Shaping a nanobody to the strands of Rof

A tryptophan sits on one strand of our target, with valines and arginines for neighbors. The target is Rof, a transcriptional antiterminator from Pseudomonadota, and the binder is a nanobody. Every structure and every effect on binding here comes from computation, not experiment.

The target sequence: MRDYVPLYIPIACVEHERLEFAVLRRQKLSLSLRDESGNVRTLNALPTDVATRDQAEWLTYREDSGEVGVVRLDRIQSAKPA

The starting nanobody: QVQLVESGGGSVQAGGSLRLSCAASGYTVSTGAVAWFRQAPGKGDERVAVIIGIIGYTNYADSVKGRFTISQDNAKNTVYLQMNSLKPEDTALYYCASGDPLFGSPPYKNWGQGTQVTVSS

This is the structural model for those sequences.
């Protein structure tokens, strides 16, 4: 049986720490997220948590619409102050 | 390659209960987002519930809050919608949708065909 979840490659420690500080500071981010096909979409969101689960690290965020999302950190192309 | 197959629809009297199932293949429900939508005659589509399992998040439309419960079984790669205290207004085609792999948010990319729920007075 083949594993359908791509291997997680941890991001640089400084980038991980920057996301954690953004959660603590309630700093809105402009997130560029890369999908499975390599396409990038950009959204503005409030990061609400960074957590380790299933040997990977995940950012939880809330968009201005109230929508909640989650992304594995290695799928974040960039995260900049919004 | 992603397939979502709904089951569990049928006819029930008002006040009754049904449990819908959304079995996924080619999509891992534990790391993504899965939502239940419904389309009633003469109305637009309504998202009734969403689950993002990796973070334990659920959300419901006001019209179903307190009556419907979304849940998942990661071992079966299946999402459920438990519908209690059903009303004739809940009559609709119910279908599930999934977001991107590895990030659980709209837009929804994959859609099931749906299962009919009919609630009679």
């Amino acid at each position: 049986m083949r594993d359908y979840v791509p291997l997680y490659i941890p991001i640089a420690c400084v980038e991980h720490e920057r996301l954690e500080f953004a959660v603590l500071r309630r700093q809105k981010l402009s997130l560029s997220l890369r999908d499975e096909s390599g396409n990038v979409r950009t959204l503005n969101a409030l990061p609400t948590d960074v957590a380790t689960r299933d040997q990977a690290e995940w950012l939880t965020y809330r968009e201005d619409s109230g929508e909640v999302g989650v992304v594995r950190l290695d799928r974040i192309q960039s995260a900049k102050p919004a | 390659q992603v397939q979502l197959v709904e089951s569990g629809g049928g006819s029930v009297q008002a006040g009754g209960s049904l449990r819908l199932s959304c079995a996924a293949s080619g999509y891992t429900v534990s790391t993504g987002a899965v939502a239940w939508f419904r389309q009633a005659p003469g109305k637009g589509d309504e998202r009734v519930a969403v689950i993002i399992g990796i973070i334990g998040y659920t959300n419901y439309a006001d019209s179903v809050k307190g009556r419907f419960t979304i849940s998942q079984d990661n071992a079966k790669n299946t999402v459920y919608l438990q519908m209690n205290s059903l009303k004739p207004e809940d009559t609709a085609l119910y279908y599930c949708a999934s977001g991107d792999p590895l990030f659980g948010s709209p837009p929804y990319k994959n859609w099931g065909q749906g299962t009919q729920v009919t609630v009679s007075s």

Numbering runs sequentially along each chain, without an antibody scheme. Rof's tryptophan is W58, and the nanobody meets it with T31 of CDR1 and I54 of CDR2. CDR3 spreads over the adjoining surface, from Rof's D35 to its R75. Mutations are always in the nanobody, and each trial is compared with the parent, the best design so far.

Suppose we can afford only variants that improve binding: does I54D/F103Y qualify? It doesn't; predicted binding falls sharply. In the parent, I54 rests against Rof's R53, W58 and V70, while F103 in CDR3 lies against Rof's R34, D35 and V71. The variant has no reliable pose. A carboxylate probably suits the greasy surface around the tryptophan poorly, but this trial cannot separate the two mutations.

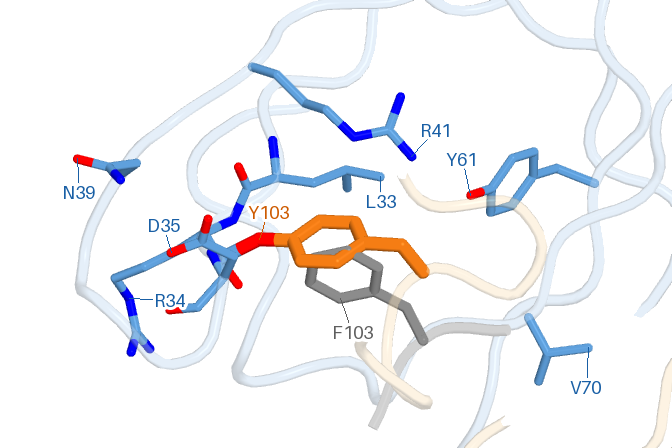
F103Y near Rof's R34, D35 and Y61, with the old side chain gray, the new one orange and target residues blue. The close-ups each come from a single predicted structure, whose polar contacts are dashed; the discussion ignores those that don't recur across predictions.

Is binding enhanced by I55L? No, it is predicted to be greatly diminished. I55 in CDR2 touches Rof's T60 and V70, and with leucine the nanobody cannot be placed with confidence. The two side chains are equally large and both nonpolar, so shape seems to matter: isoleucine branches right beside the backbone, leucine one carbon farther out.

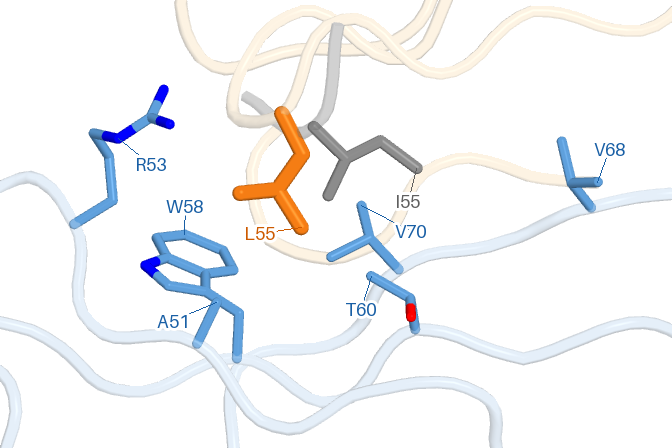
I55L beside Rof's R53, T60 and V70.

Does I54R/G104N bring stronger binding than the parent has? No, modelled binding weakens. The arginine leaves isoleucine's partners to touch Rof's V5 and form a salt bridge with Rof's D54. In CDR3, N104 keeps glycine's backbone hydrogen bond to Rof's V70 and adds another. Meanwhile the nanobody's T31 loses the tryptophan and its I52 loses Rof's V68. The new polar bonds apparently fail to repay the lost packing.

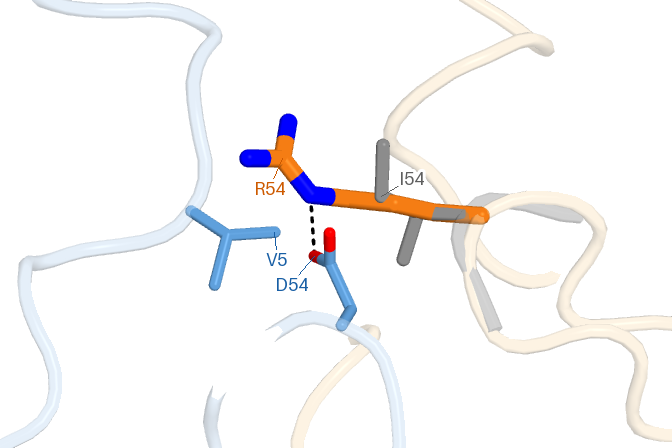
I54R with Rof's V5 and D54, the old binder laid onto the new pose.

What is the impact of T28D/Y57F? Predicted binding strength decreases. T28 in CDR1 leans on Rof's V5, whereas aspartate finds no lasting partner. In CDR2, the ring at 57 moves from Rof's V68 to V70 as the pose shifts, and the nanobody's I52 loses both valines. Either the added charge or the missing hydroxyl could be responsible.

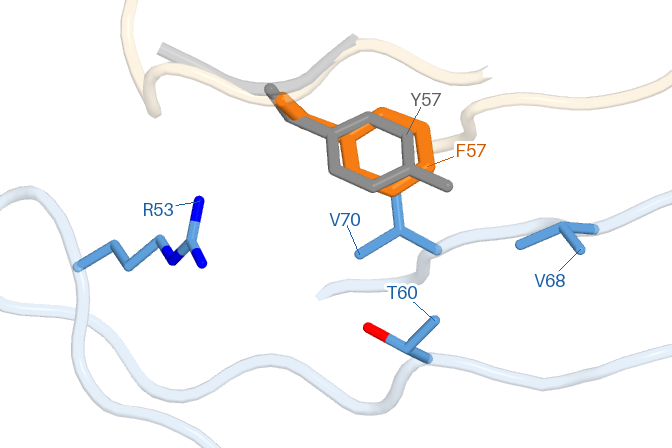
Y57F near Rof's V68 and V70, the old binder laid onto the new pose.

What is your verdict on I52T: help, hindrance or neither? A serious hindrance, by the prediction. I52 in CDR2 covers Rof's V68 and V70, and the threonine variant yields no trustworthy pose. Threonine is shorter and carries a hydroxyl, so it likely covers these valines poorly and gains no hydrogen bond from their side chains.

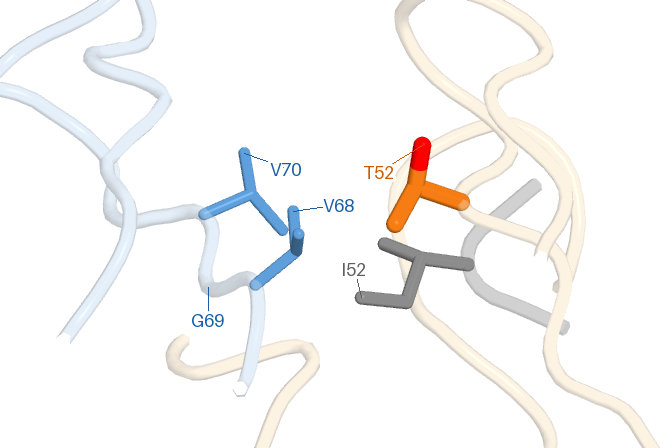
I52T facing Rof's V68, G69 and V70.

Does Y57F/D100G earn a place on our tight budget? It doesn't; computed binding drops steeply, with no dependable pose. The parent's Y57 lies on Rof's V68, while D100 in CDR3 only grazes Rof's D35 and R41. Glycine might loosen the loop, but Y57F has now appeared in two losing pairs, and neither mutation is isolated.

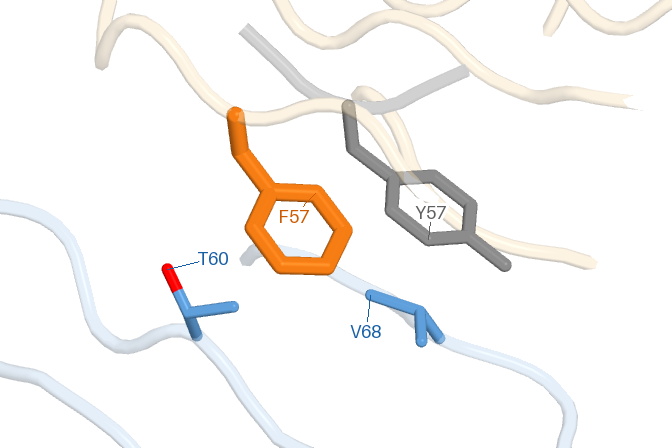
Y57F beside Rof's T60 and V68.

Does D100G/G104N enhance binding? No, the model has it diminished. G100 makes no persistent contact, while N104 retains the backbone bond to Rof's V70 and also presses against that valine. The nanobody's I55 loses V70, and its T28 loses Rof's V5. Asparagine may crowd a spot that glycine leaves open, although the change at 100 could also contribute.

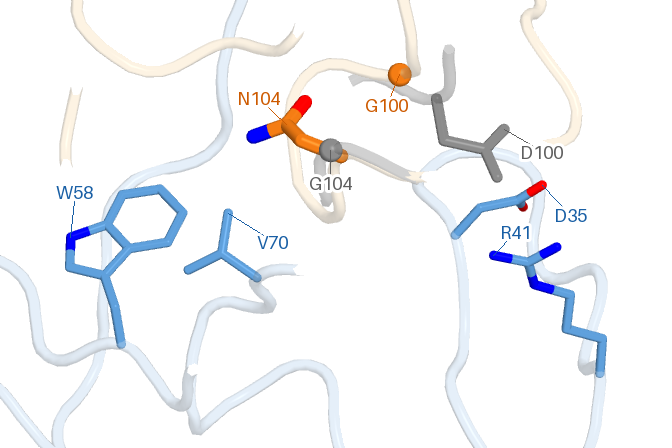
G104N and D100G with Rof's D35, R41, W58 and V70.

Does stronger binding result from Y57R/F103Y? No, binding is expected to weaken greatly. Both mutations replace rings that touch the target, Y57 at Rof's V68 and F103 around Rof's D35, and no convincing pose emerges. Trading a ring for a flexible, charged chain beside a valine is the more drastic change, but that is only a suspicion.

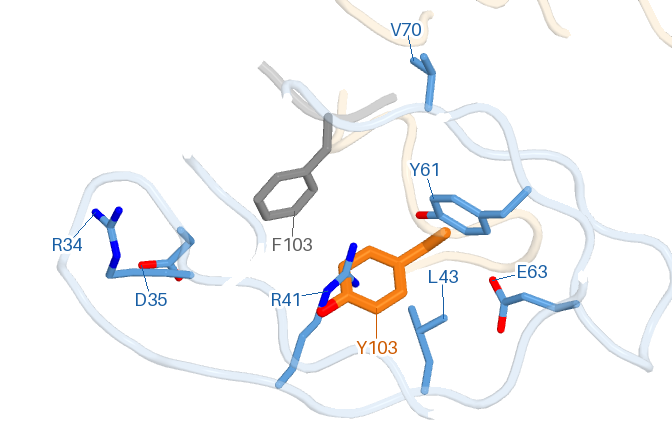
F103Y near Rof's R34, D35 and Y61, the variant laid onto the earlier design's pose.

How does T28V/F103Y affect binding strength? It increases in the prediction, and this variant becomes the parent. Where threonine touches only Rof's V5, valine lies along D3, Y4 and V5. Y103 keeps phenylalanine's partners and adds Rof's L33, and the nanobody's D100 gains a hydrogen bond to the backbone of Rof's E36, despite their like charges.

Replacing a hydroxyl with a methyl plausibly suits the nonpolar parts of Rof's N-terminal loop, though the two mutations must share the credit. Notice that F103Y is compatible with a gain, which points suspicion at its earlier companions, I54D and Y57R.

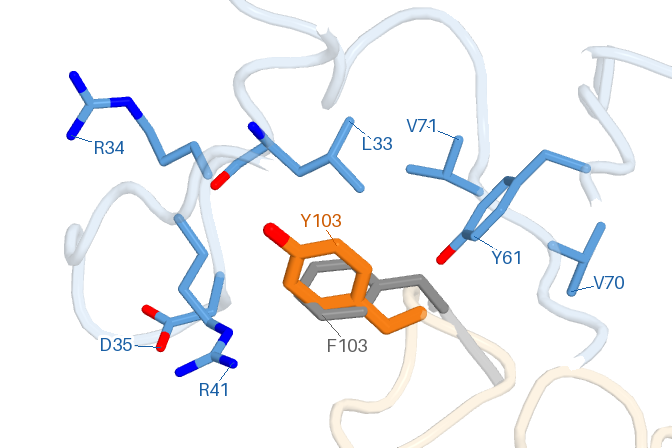
F103Y among Rof's L33, R34, D35 and V71.

Is T31V/I52V a help, a hindrance or neither? A major hindrance, as modelled. In this parent, T31 touches Rof's W58 and I52 touches Rof's V70; the variant has no credible pose. Valine at 52 shortens the side chain, as threonine does, so lost reach is a reasonable guess. The part played by T31V remains unknown.

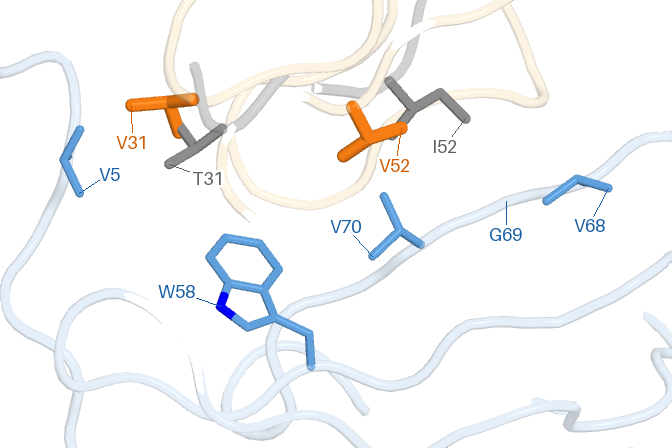
T31V and I52V with Rof's W58, V68 and V70.

Would we spend our budget on I54G? We wouldn't; predicted binding goes down. Isoleucine fits against Rof's R53, W58 and V70 and makes a backbone hydrogen bond to R53, whereas glycine merely brushes R53. The nanobody's I55 also loses Rof's V70, and its V28 loses Rof's Y4. This single mutation suggests that the side chain at 54 both covers the target and steadies neighboring contacts.

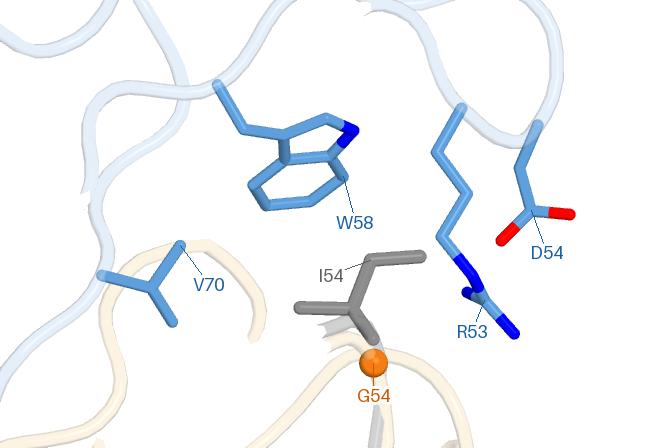
I54G beside Rof's R53, W58 and V70.

Is binding enhanced by I54W? No, the computation shows it severely diminished. The new tryptophan touches the same Rof residues as isoleucine, but the backbone bond to R53 is gone. In CDR1, G26 loses its hydrogen bond to Rof's D3, and V28 loses Rof's D3 and Y4. The bulky ring may prop the nanobody away from the target, making too much side chain costlier here than none.

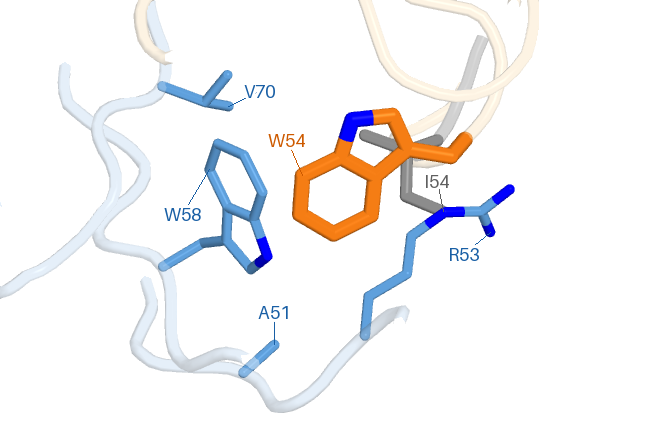
I54W with Rof's R53, W58 and V70, the old binder laid onto the new pose.

Does I52L bind more strongly than the parent? Yes, stronger binding is predicted, and I52L is carried forward. The parent's isoleucine touches just Rof's V70, while leucine spans V68, G69 and V70. The gain comes despite a lost hydrogen bond between the nanobody's N77 and Rof's D3. With its branch farther from the backbone, leucine seems better able to spread along this strand, where glycine leaves room between the valines.

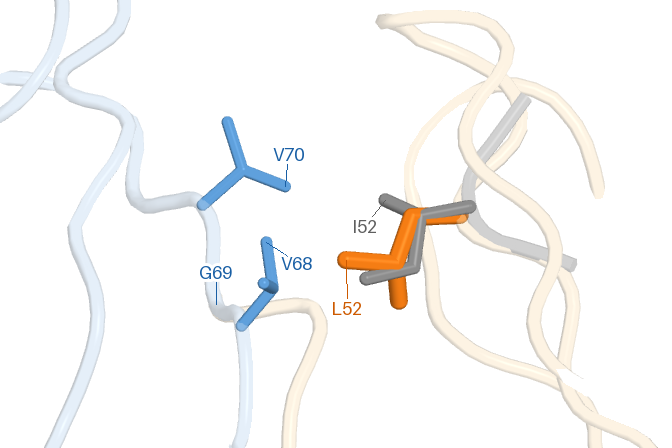
I52L along Rof's V68, G69 and V70.

What impact does L102R have? Computed binding strength decreases sharply. L102 in CDR3 nestles among Rof's P6, R72 and R75 and makes a backbone hydrogen bond with R72. Arginine gives all this up and touches only Rof's V5. Leucine can lie against the hydrocarbon stems of the target's arginines, whereas another positive charge is probably repelled by their tips.

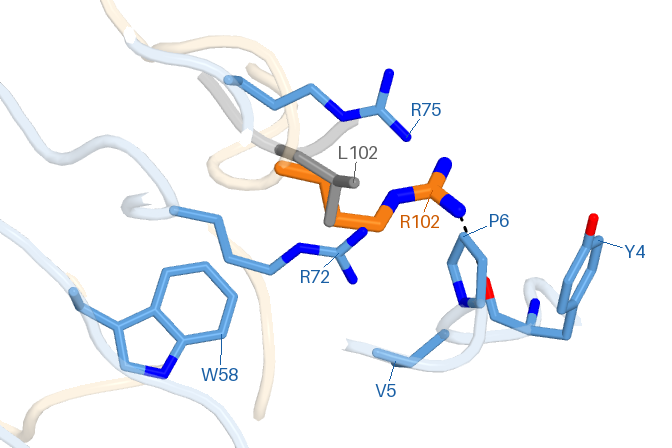
L102R near Rof's V5, P6, R72 and R75.

Your verdict on Y103F/S105D: help, hindrance or neither? The prediction says a hindrance. S105 in CDR3 hydrogen bonds to Rof's Y61, but aspartate loses that bond and sits near Rof's negative E67. The pose shifts, the ring at 103 moves from Rof's L33 and D35 to R41 and L43, and the nanobody's L52 loses Rof's V70. Repulsion is a plausible cause, though the tyrosine's hydroxyl disappears at the same time.

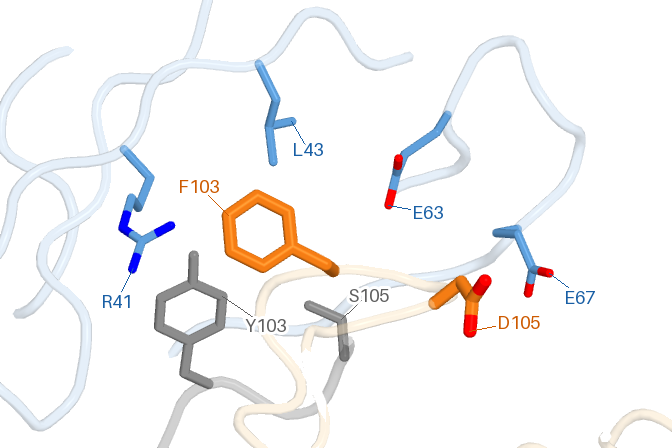
Y103F and S105D with Rof's R41, L43 and E67, the old binder laid onto the new pose.

With leucine now at 52, does I55L qualify for our budget? It doesn't; modelled binding again falls a long way. This time there is a pose, and leucine touches Rof's T60 and V70 just as isoleucine does. The contacts do not explain the loss. Still, the same result in two parents argues for a real preference in the model for isoleucine's shape.

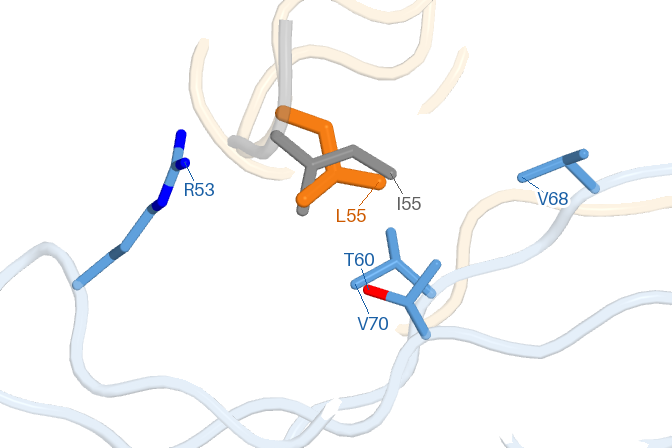
I55L with Rof's T60, V68 and V70.

Is binding enhanced by I55T/P107V? No, it is expected to be much diminished, and the pose is uncertain. Threonine keeps the early branch at 55 but offers less hydrocarbon to Rof's T60 and V70. Valine replaces a CDR3 proline that rests on Rof's R41 and presumably stiffens the loop. Either change could be costly.

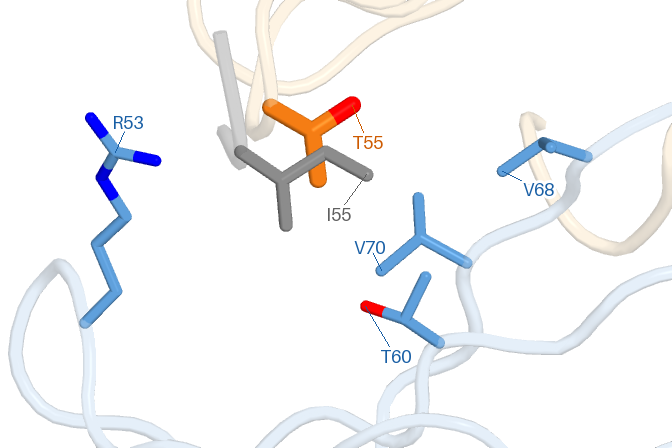
I55T near Rof's R53, T60 and V70.

Does L52Q/Y57Q give stronger binding than the parent? No, predicted binding weakens greatly. Q52 still touches Rof's V70 and hydrogen bonds to the backbone of V68, but no longer spans the strand as leucine does. Q57 stays on Rof's V68. In CDR3, P106, P107 and K109 lose their packing against Rof's E67, R41 and D35, respectively. Two polar amides appear to be poor substitutes for a leucine and a ring over these valines.

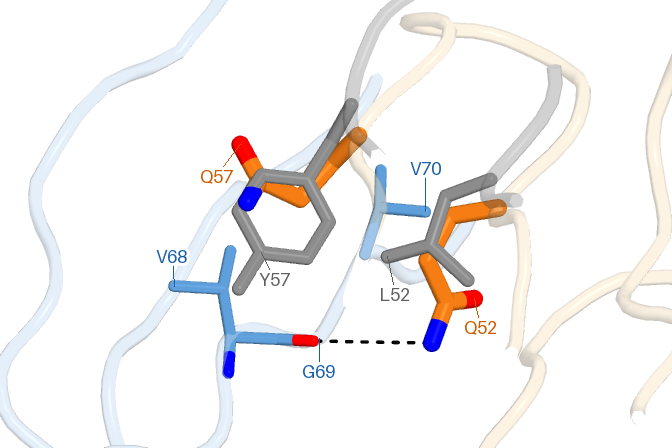
L52Q and Y57Q along Rof's V68, G69 and V70.

The best design overall is T28V/I52L/F103Y. It is predicted to bind far better than the starting nanobody, with moderate confidence in its modelled interface.

Its sequence: QVQLVESGGGSVQAGGSLRLSCAASGYVVSTGAVAWFRQAPGKGDERVAVILGIIGYTNYADSVKGRFTISQDNAKNTVYLQMNSLKPEDTALYYCASGDPLYGSPPYKNWGQGTQVTVSS

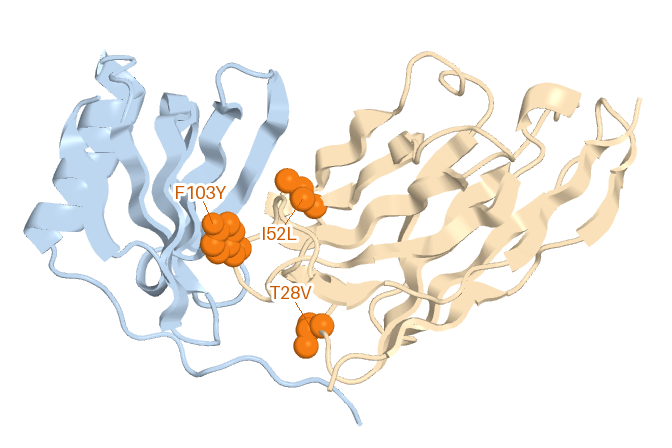
The whole final complex, with Rof pale blue, the nanobody pale orange and the side chains that differ from the start as orange spheres.

So what does Rof want from a binder? The predictions favor well-fitted nonpolar side chains over its W58, V68 and V70. In CDR2 that means leucine at 52 and isoleucine at 54 and 55, each supported by single mutations, with tyrosine retained at 57. They also favor leucine at 102 between Rof's proline and arginines, and, as a pair, valine at 28 on Rof's N-terminal loop with tyrosine at 103 beside Rof's L33 and D35.

Around that core, the best model keeps the nanobody's G104 bonded to the backbone of Rof's V70 and its S105 bonded to Rof's Y61. Salt bridges join the nanobody's R47, D100 and K109 to Rof's E67, R75 and D35, respectively, though none is tested alone. The predictions advise against short or polar side chains at 52, either glycine or a bulky ring at 54, leucine at 55 and a positive charge at 102. More tentatively, since the evidence comes from paired mutations, they discourage charges at 54 and 57 and an acid at 28 or 105.